Reading the interface between a minibinder and a beta-trefoil lectin domain

Our target is a ricin-type beta-trefoil lectin domain protein from Nonomuraea montanisoli, possibly just one domain of it: MTLGTDPVAASALRSVATQLCLDVPEGRRDDVGQLWVYSCNGTSAQQWTRTSTGQITVYDGLKCLGATESGTADGTAVGIHDCDGGDHQRWAFRSDGTIRGVASGLCLDVDVPSSRVQLWSCHDGDNQKWQAI

We start from this 81-residue helical minibinder: DRRRRFRRARRRFRQARQQLIIVIALYLRARAKRRRAGRSGANAEAGDRNIARLREQILQARLNVARARARFVRRLRELLQ

Predicted complex (target, then binder):
């Protein structure tokens, strides 16, 4: 038996810098091009599942976290999209607390004044660090 | 309803202030790291770009505080009339 863990169990992803959670605005279940961080609230819009293939999914696998329009530049929006198996929807959780896009090599990043979540060149800032909670 | 709008404005003002504090802390840490690094190269350039970005974010966060304060004051006035 697994002691209190399931490798595909959902968790919130909390930004270290802001202490806010990765969130799908207004609980939308369609494609959403720009996510943000929002007060952690335990809703399905903040429950993310890491798959064995490197996807991060929401709504029981309905949608995948991914770079919007498959962008690879600083400032690329991150949203939820139909899962297509592409590298723009694959993520590596690193021991330094970063979540890195496989296609871009960039970090999942919070633009603090706007609360928007994007891709950005990796640095040591806490706005690129996340905790599964 | 006036009470709900007031509570939302108050919350957003507090959040804007918190965001400003966070960005200032990120900026100070980035500057301290850059001072210790000393060498040029790809890492130094990324650090300089991050510092420049954080300066701009401080400006934006300050503007956000000013806007949120104005909305909070307006909603407070409406609530008290």
């Amino acid at each position: 038996m697994t002691l209190g863990t399931d490798p595909v169990a959902a968790s919130a992803l909390r930004s270290v810098a802001t202490q806010l959670c990765l969130d799908v605005p207004e609980g939308r279940r369609d494609d959403v091009g720009q996510l943000w961080v929002y007060s952690c609230n335990g809703t399905s819009a903040q429950q993310w599942t890491r798959t064995s293939t490197g996807q991060i999914t929401v709504y029981d696998g309905l949608k995948c976290l991914g770079a919007t329009e498959s962008g690879t530049a600083d400032g690329t929006a991150v949203g939820i999209h139909d899962c297509d198996g592409g590298d723009h929807q694959r993520w590596a959780f690193r021991s330094d607390g970063t979540i890195r896009g496989v296609a871009s090599g960039l970090c999942l990043d919070v633009d603090v004044p706007s609360s928007r979540v994007q891709l950005w060149s990796c640095h040591d800032g806490d706005n690129q660090k996340w905790q599964a909670i | 309803d006036r009470r709900r709008r007031f509570r939302r404005a108050r919350r957003r003002f507090r959040q804007a202030r918190q965001q400003l504090i966070i960005v200032i802390a990120l900026y100070l840490r980035a500057r301290a790291k850059r001072r210790r690094a000393g060498r040029s190269g790809a890492n130094a350039e990324a650090g300089d770009r991050n510092i420049a970005r954080l300066r701009e974010q401080i400006l934006q966060a300050r503007l956000n505080v000013a806007r949120a304060r104005a909305r909070f004051v307006r909603r407070l006035r409406e609530l008290l009339q």

The site lies toward the target's C-terminus. It includes the strand residues D109, D111 and W120, a short helical turn from V112 to S114, and a loop running from C122 to K129, with A17 nearby. The binder meets it with two helices. Every structure and every change in binding that follows is a computed prediction, and none has been checked by experiment.

We begin with Q57D, in the binder's second helix. The glutamine hydrogen-bonds to the target's D111 and rests against P113. The result is a predicted gain, and this mutant becomes the best design so far. The aspartate still touches P113 but puts a negative charge near D111, which would normally be unfavorable. Meanwhile the binder's R53 gains a hydrogen bond to the target's V110 backbone. Perhaps D57, a helical turn away, helps position that arginine.

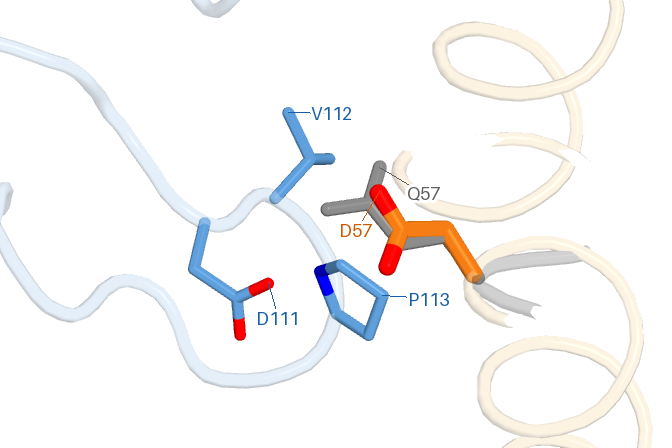
Q57D near the target's D111, V112 and P113, with the old side chain in gray, the new one in orange and target residues in blue. In every panel, a dashed line is a polar contact in that particular model; only those that persist from model to model count as bonds in the text.

Next comes R11H, in the first helix, where the arginine has no lasting contact with the target. Predicted binding is essentially unchanged, so we keep R11. The histidine makes no lasting contact either, which probably explains the indifference.

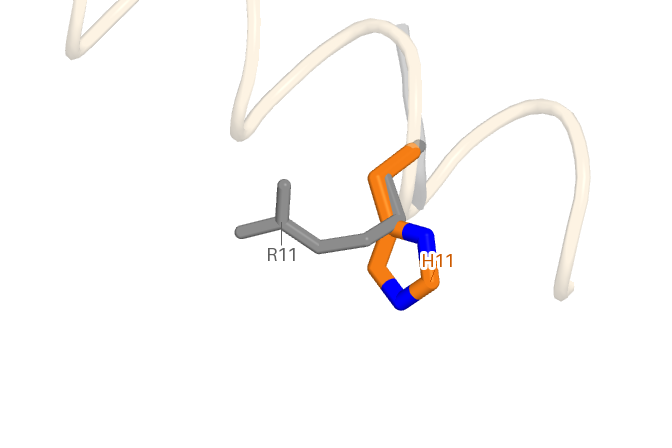
R11H, with no target residue close enough to be drawn.

The binder's I22, also in the first helix, lies against the target's A17, T18 and V112. Making the replacement I22N brings a large predicted loss. Asparagine finds a hydrogen bond to the A17 backbone but gives up the contact with V112, and the binder's Q19 and V23 each lose a contact too. The hydrogen bond seems a poor trade for nonpolar packing.

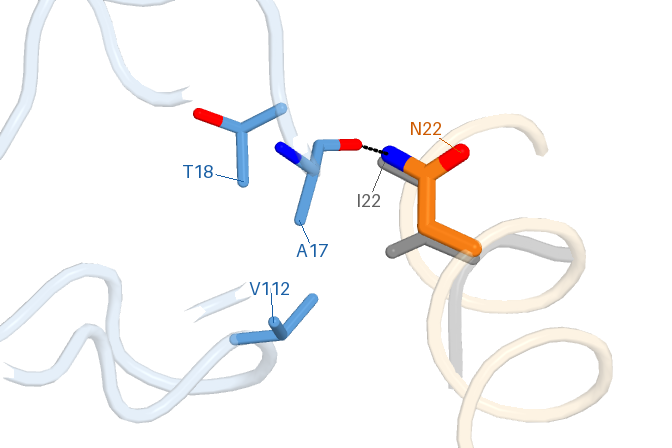
I22N beside the target's A17, T18 and V112.

Next door we try V23R, replacing a valine that touches the target's V112 and P113. The predicted loss is large, and the binder can no longer be placed on the target with confidence. We have no new contacts to read, but a long, charged side chain plausibly fits badly against these nonpolar residues.

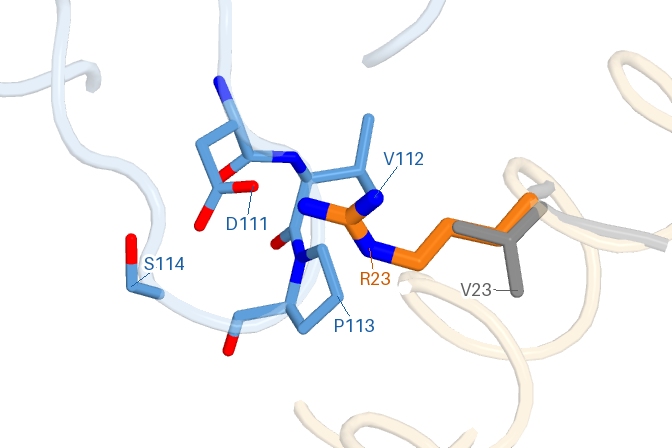
V23R laid onto the earlier design's pose, with the target's D111, V112, P113 and S114.

In the second helix, N64Q lengthens a side chain that hydrogen-bonds to the backbone of the target's P113. This gives a predicted loss. Glutamine keeps the hydrogen bond and even adds packing against the proline, so the contacts do not explain the result. The shorter amide may simply suit the distance better.

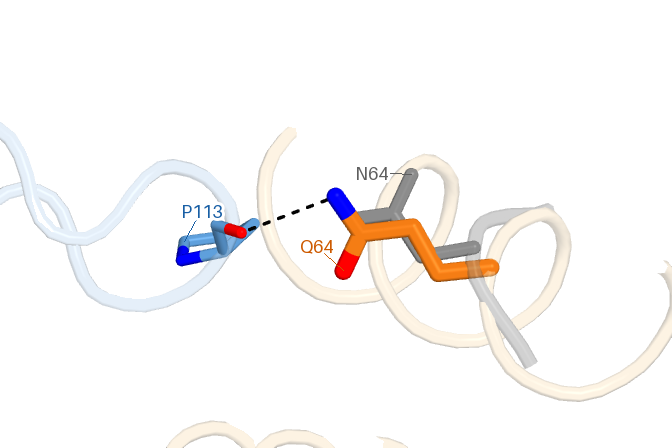
N64Q next to the target's P113.

A turn earlier, the binder's Q60 also leans on P113, and the mutant is Q60E. We see no appreciable predicted change, and Q60 stays. Glutamate keeps the proline contact while bringing like charge near the target's D111. Elsewhere the binder gains contacts with A17, C122 and H123, but its Q19 lets go of V112 and its I22 of A17. These shifts may roughly cancel.

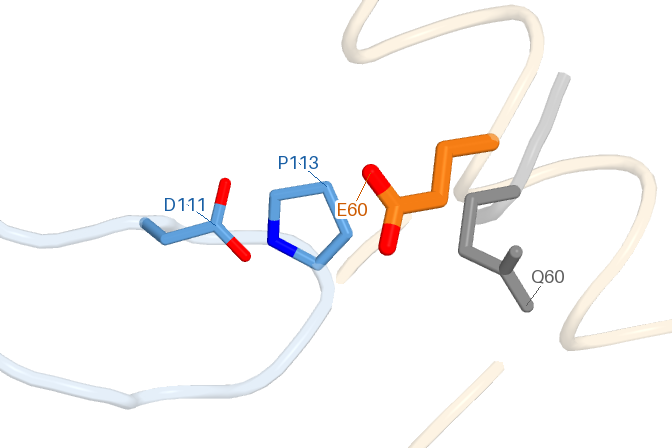
Q60E with the target's D111 and P113.

Now consider R53M. This second-helix arginine forms salt bridges with the target's D109 and D111, hydrogen-bonds to the V110 backbone and lies against W120. A large predicted loss follows, with no reliable model of the complex. Methionine is long and could in principle cover a tryptophan, but it has neither the charge nor the hydrogen-bond donors, which are probably what this acidic patch needs.

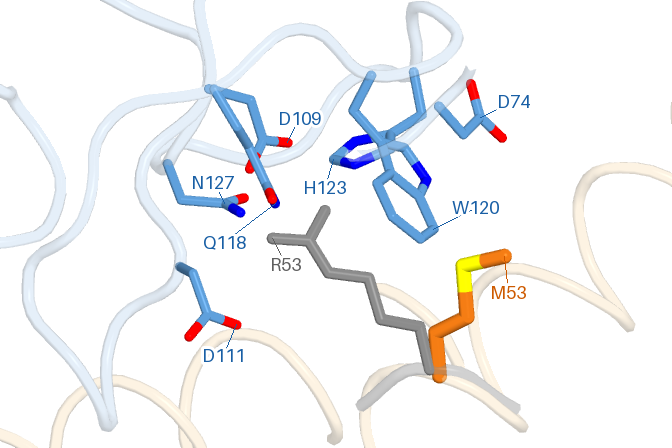
R53M laid onto the earlier design's pose, among target residues including D109, D111 and W120.

With K33Q we return to the first helix, where the lysine touches the target's D124 and forms a salt bridge with it. The prediction hardly moves, and we retain the lysine. Glutamine gives up D124 and settles against H123 instead. Either the salt bridge is worth little, as is common for exposed ones, or the new contact makes up for it.

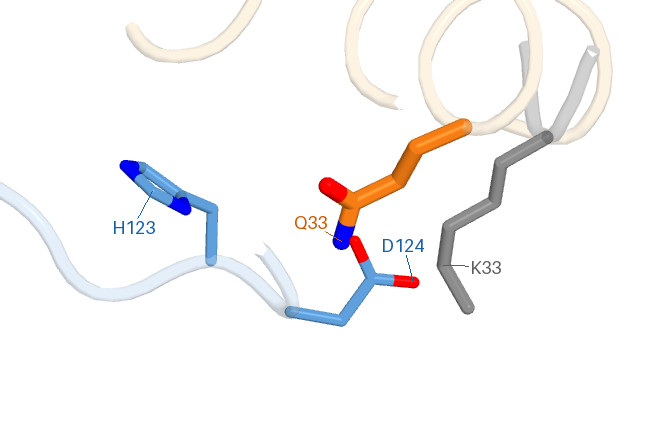
K33Q near the target's H123 and D124.

A66V changes a second-helix alanine that makes no consistent contact with the target. It comes out level in predicted binding and is not carried forward. Valine also stays clear of the target, so its extra bulk apparently matters little.

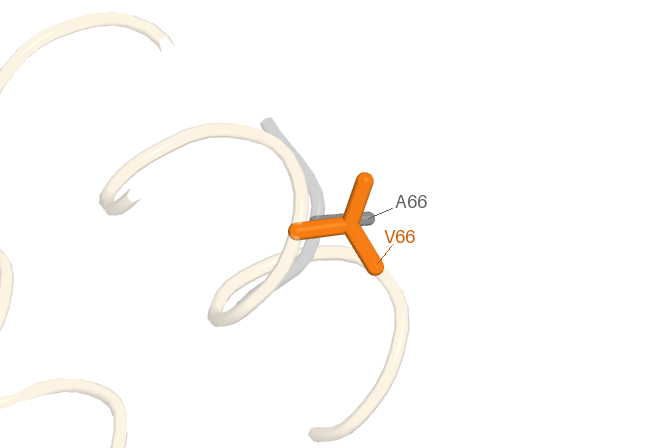
A66V, with no target residue within drawing range.

We revisit position 57 with D57L. The binder's aspartate touches the target's P113 and sits close to the like charge of D111. Here we get a predicted loss. Leucine keeps the proline contact and removes the apparent repulsion, yet the binder's R53 loses its salt bridge to D109 and its hydrogen bond to V110. Since aspartate outperforms both glutamine and leucine, the idea that it supports R53 gains some weight.

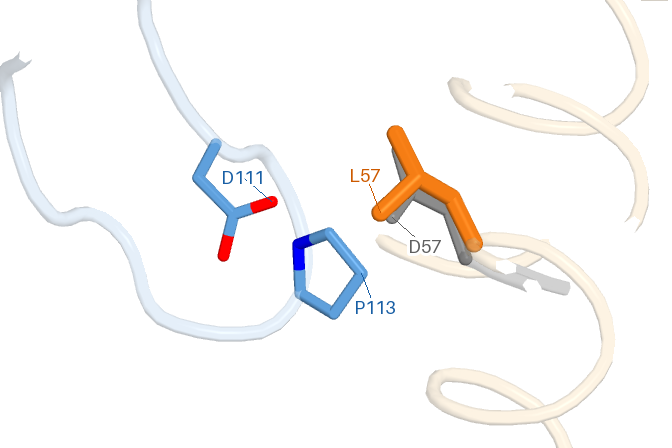
D57L with the target's D111 and P113.

The binder's A61, in the second helix, only grazes the target's P113. For A61D the predicted loss is large, and the binding arrangement becomes uncertain. A light contact need not mean spare room: aspartate probably pushes added bulk and a poorly hydrated charge against the proline.

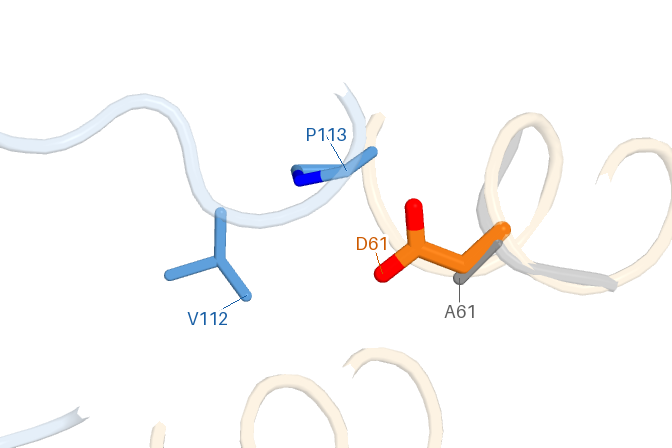
A61D laid onto the earlier design's pose, beside the target's V112 and P113.

N50Y replaces a second-helix asparagine that lies against the target's H123 and hydrogen-bonds to it. The outcome is a predicted tie, so N50 remains. Tyrosine still touches H123, reaches G125 and hydrogen-bonds to N127, while the binder's R53 loses its salt bridge to D111. The loop seems to accommodate a large ring, with gains and losses in balance.

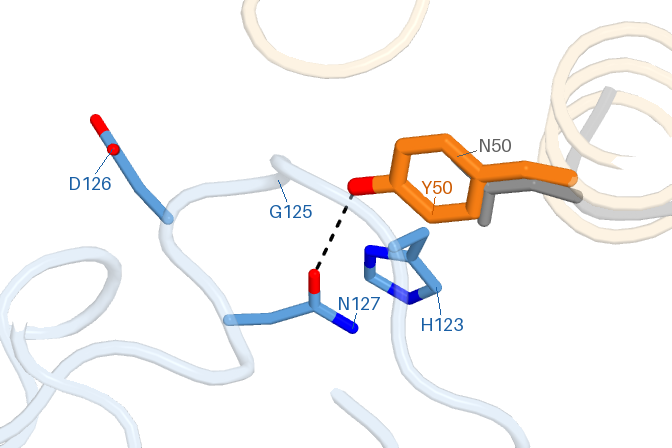
N50Y with the target's H123, G125, D126 and N127.

Then comes R53P, at the binder arginine that engages the target's D109, V110, D111 and W120. This produces a large predicted loss, and no trustworthy bound structure emerges. Like methionine, proline lacks the charge to pair with the aspartates. It also has no backbone NH and may well distort the helix.

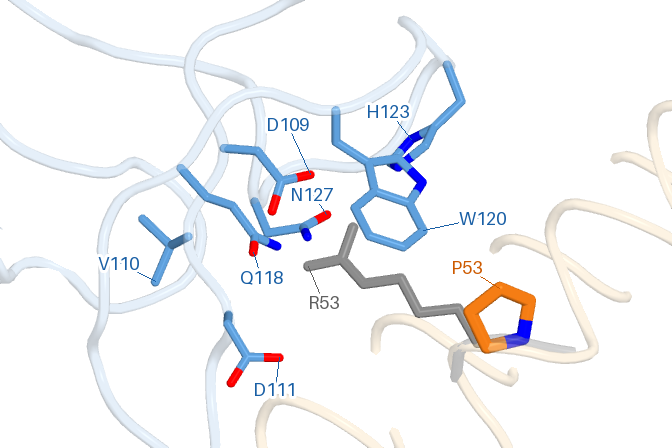
R53P laid onto the earlier design's pose, near target residues including D109, V110, D111 and W120.

In the first helix, L26T replaces a leucine that rests on the target's loop at D126 and N127. The calculation returns a large predicted loss and cannot settle on a convincing complex. Threonine is shorter, more polar and less at home in a helix, so it may fail to fill the space against the loop.

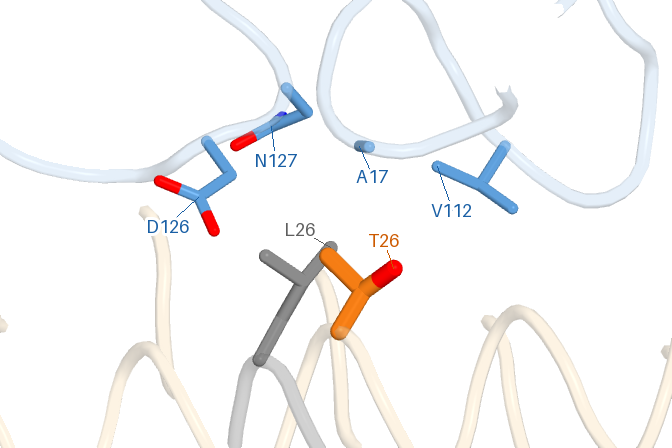
L26T with the target's A17, V112, D126 and N127.

V23I adds a single carbon to the binder valine that meets the target's V112 and P113. It registers as a predicted loss. Isoleucine touches the same residues, so the contacts alone offer no explanation. Taken with the arginine mutant, it suggests that there is little room for anything larger than valine.

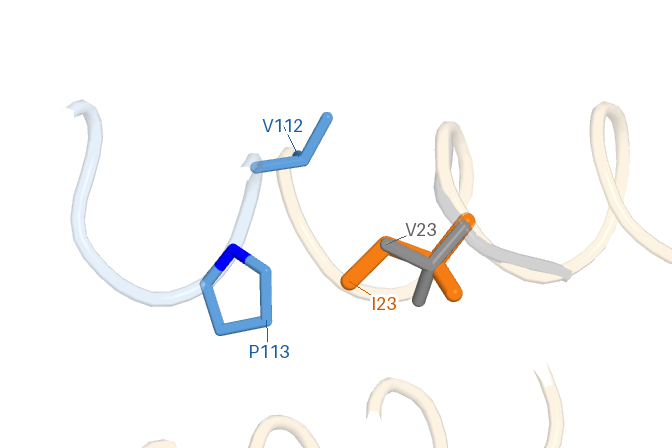
V23I against the target's V112 and P113.

N50S takes us back to the binder asparagine that touches and hydrogen-bonds to the target's H123. This time the predicted loss is large. Serine hardly reaches the histidine, and the binder's K33 loses its salt bridge to D124, though K33Q showed that bridge can be spared. Because tyrosine is tolerated, position 50 probably needs enough length to engage the loop.

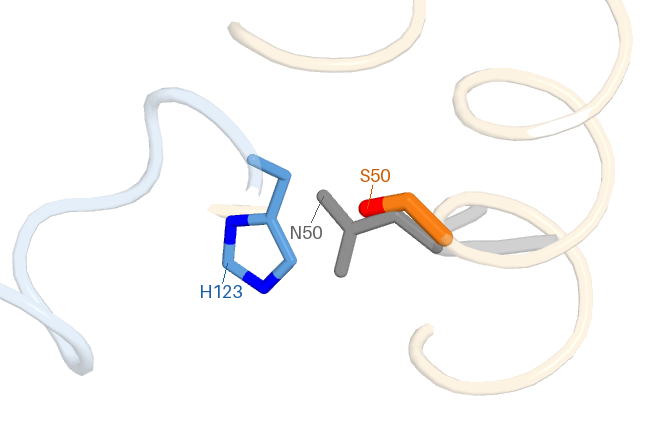
N50S near the target's H123.

Q19N shortens a first-helix glutamine that contacts the target's V112 and P113 and hydrogen-bonds to the V112 backbone and to S115. We obtain a predicted gain, and the mutant becomes the best design so far. Asparagine keeps those interactions and adds a hydrogen bond to the P113 backbone, so the shorter amide likely matches this turn more closely. Other contacts shift as well: the binder's L26 gains A17 and loses D126, A46 meets H123 and D124, I22 leaves A17, and V23 leaves P113.

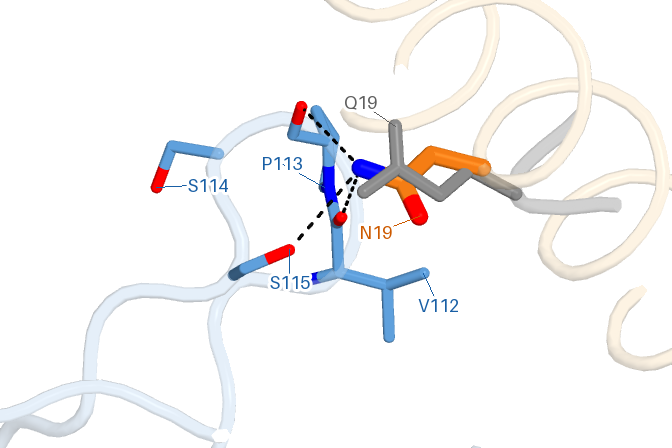
Q19N with the target's V112, P113, S114 and S115.

The best design overall is therefore Q19N/Q57D, a large predicted gain over the start, with a confidently modelled interface: DRRRRFRRARRRFRQARQNLIIVIALYLRARAKRRRAGRSGANAEAGDRNIARLREDILQARLNVARARARFVRRLRELLQ

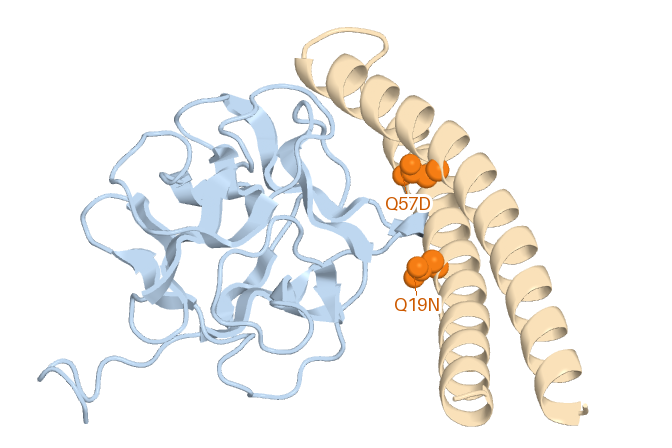
The whole final complex, with the target in pale blue, the binder in pale orange and the side chains that differ from the start as orange spheres.

So what does this target want? Around its V112 and P113, the predictions favor a close fit from both binder helices. That means isoleucine at 22, valine at 23 and alanine at 61 for nonpolar contact, with the short amide of asparagine at 19 and 64 to hydrogen-bond to the backbone. At the target's D109 and W120 they favor arginine at binder position 53, accompanied by aspartate at 57 despite the nearby D111. Along the target's loop, they favor leucine at 26 and a side chain at 50 long enough to reach H123, either asparagine or tyrosine.

Binder positions 11, 33, 60 and 66 tolerate the replacements tried, with no predicted benefit. What the predictions advise against is extra bulk or charge at 23 and 61, a longer amide at 64, small polar residues at 22 and 26, serine at 50, leucine at 57, and giving up the arginine at 53.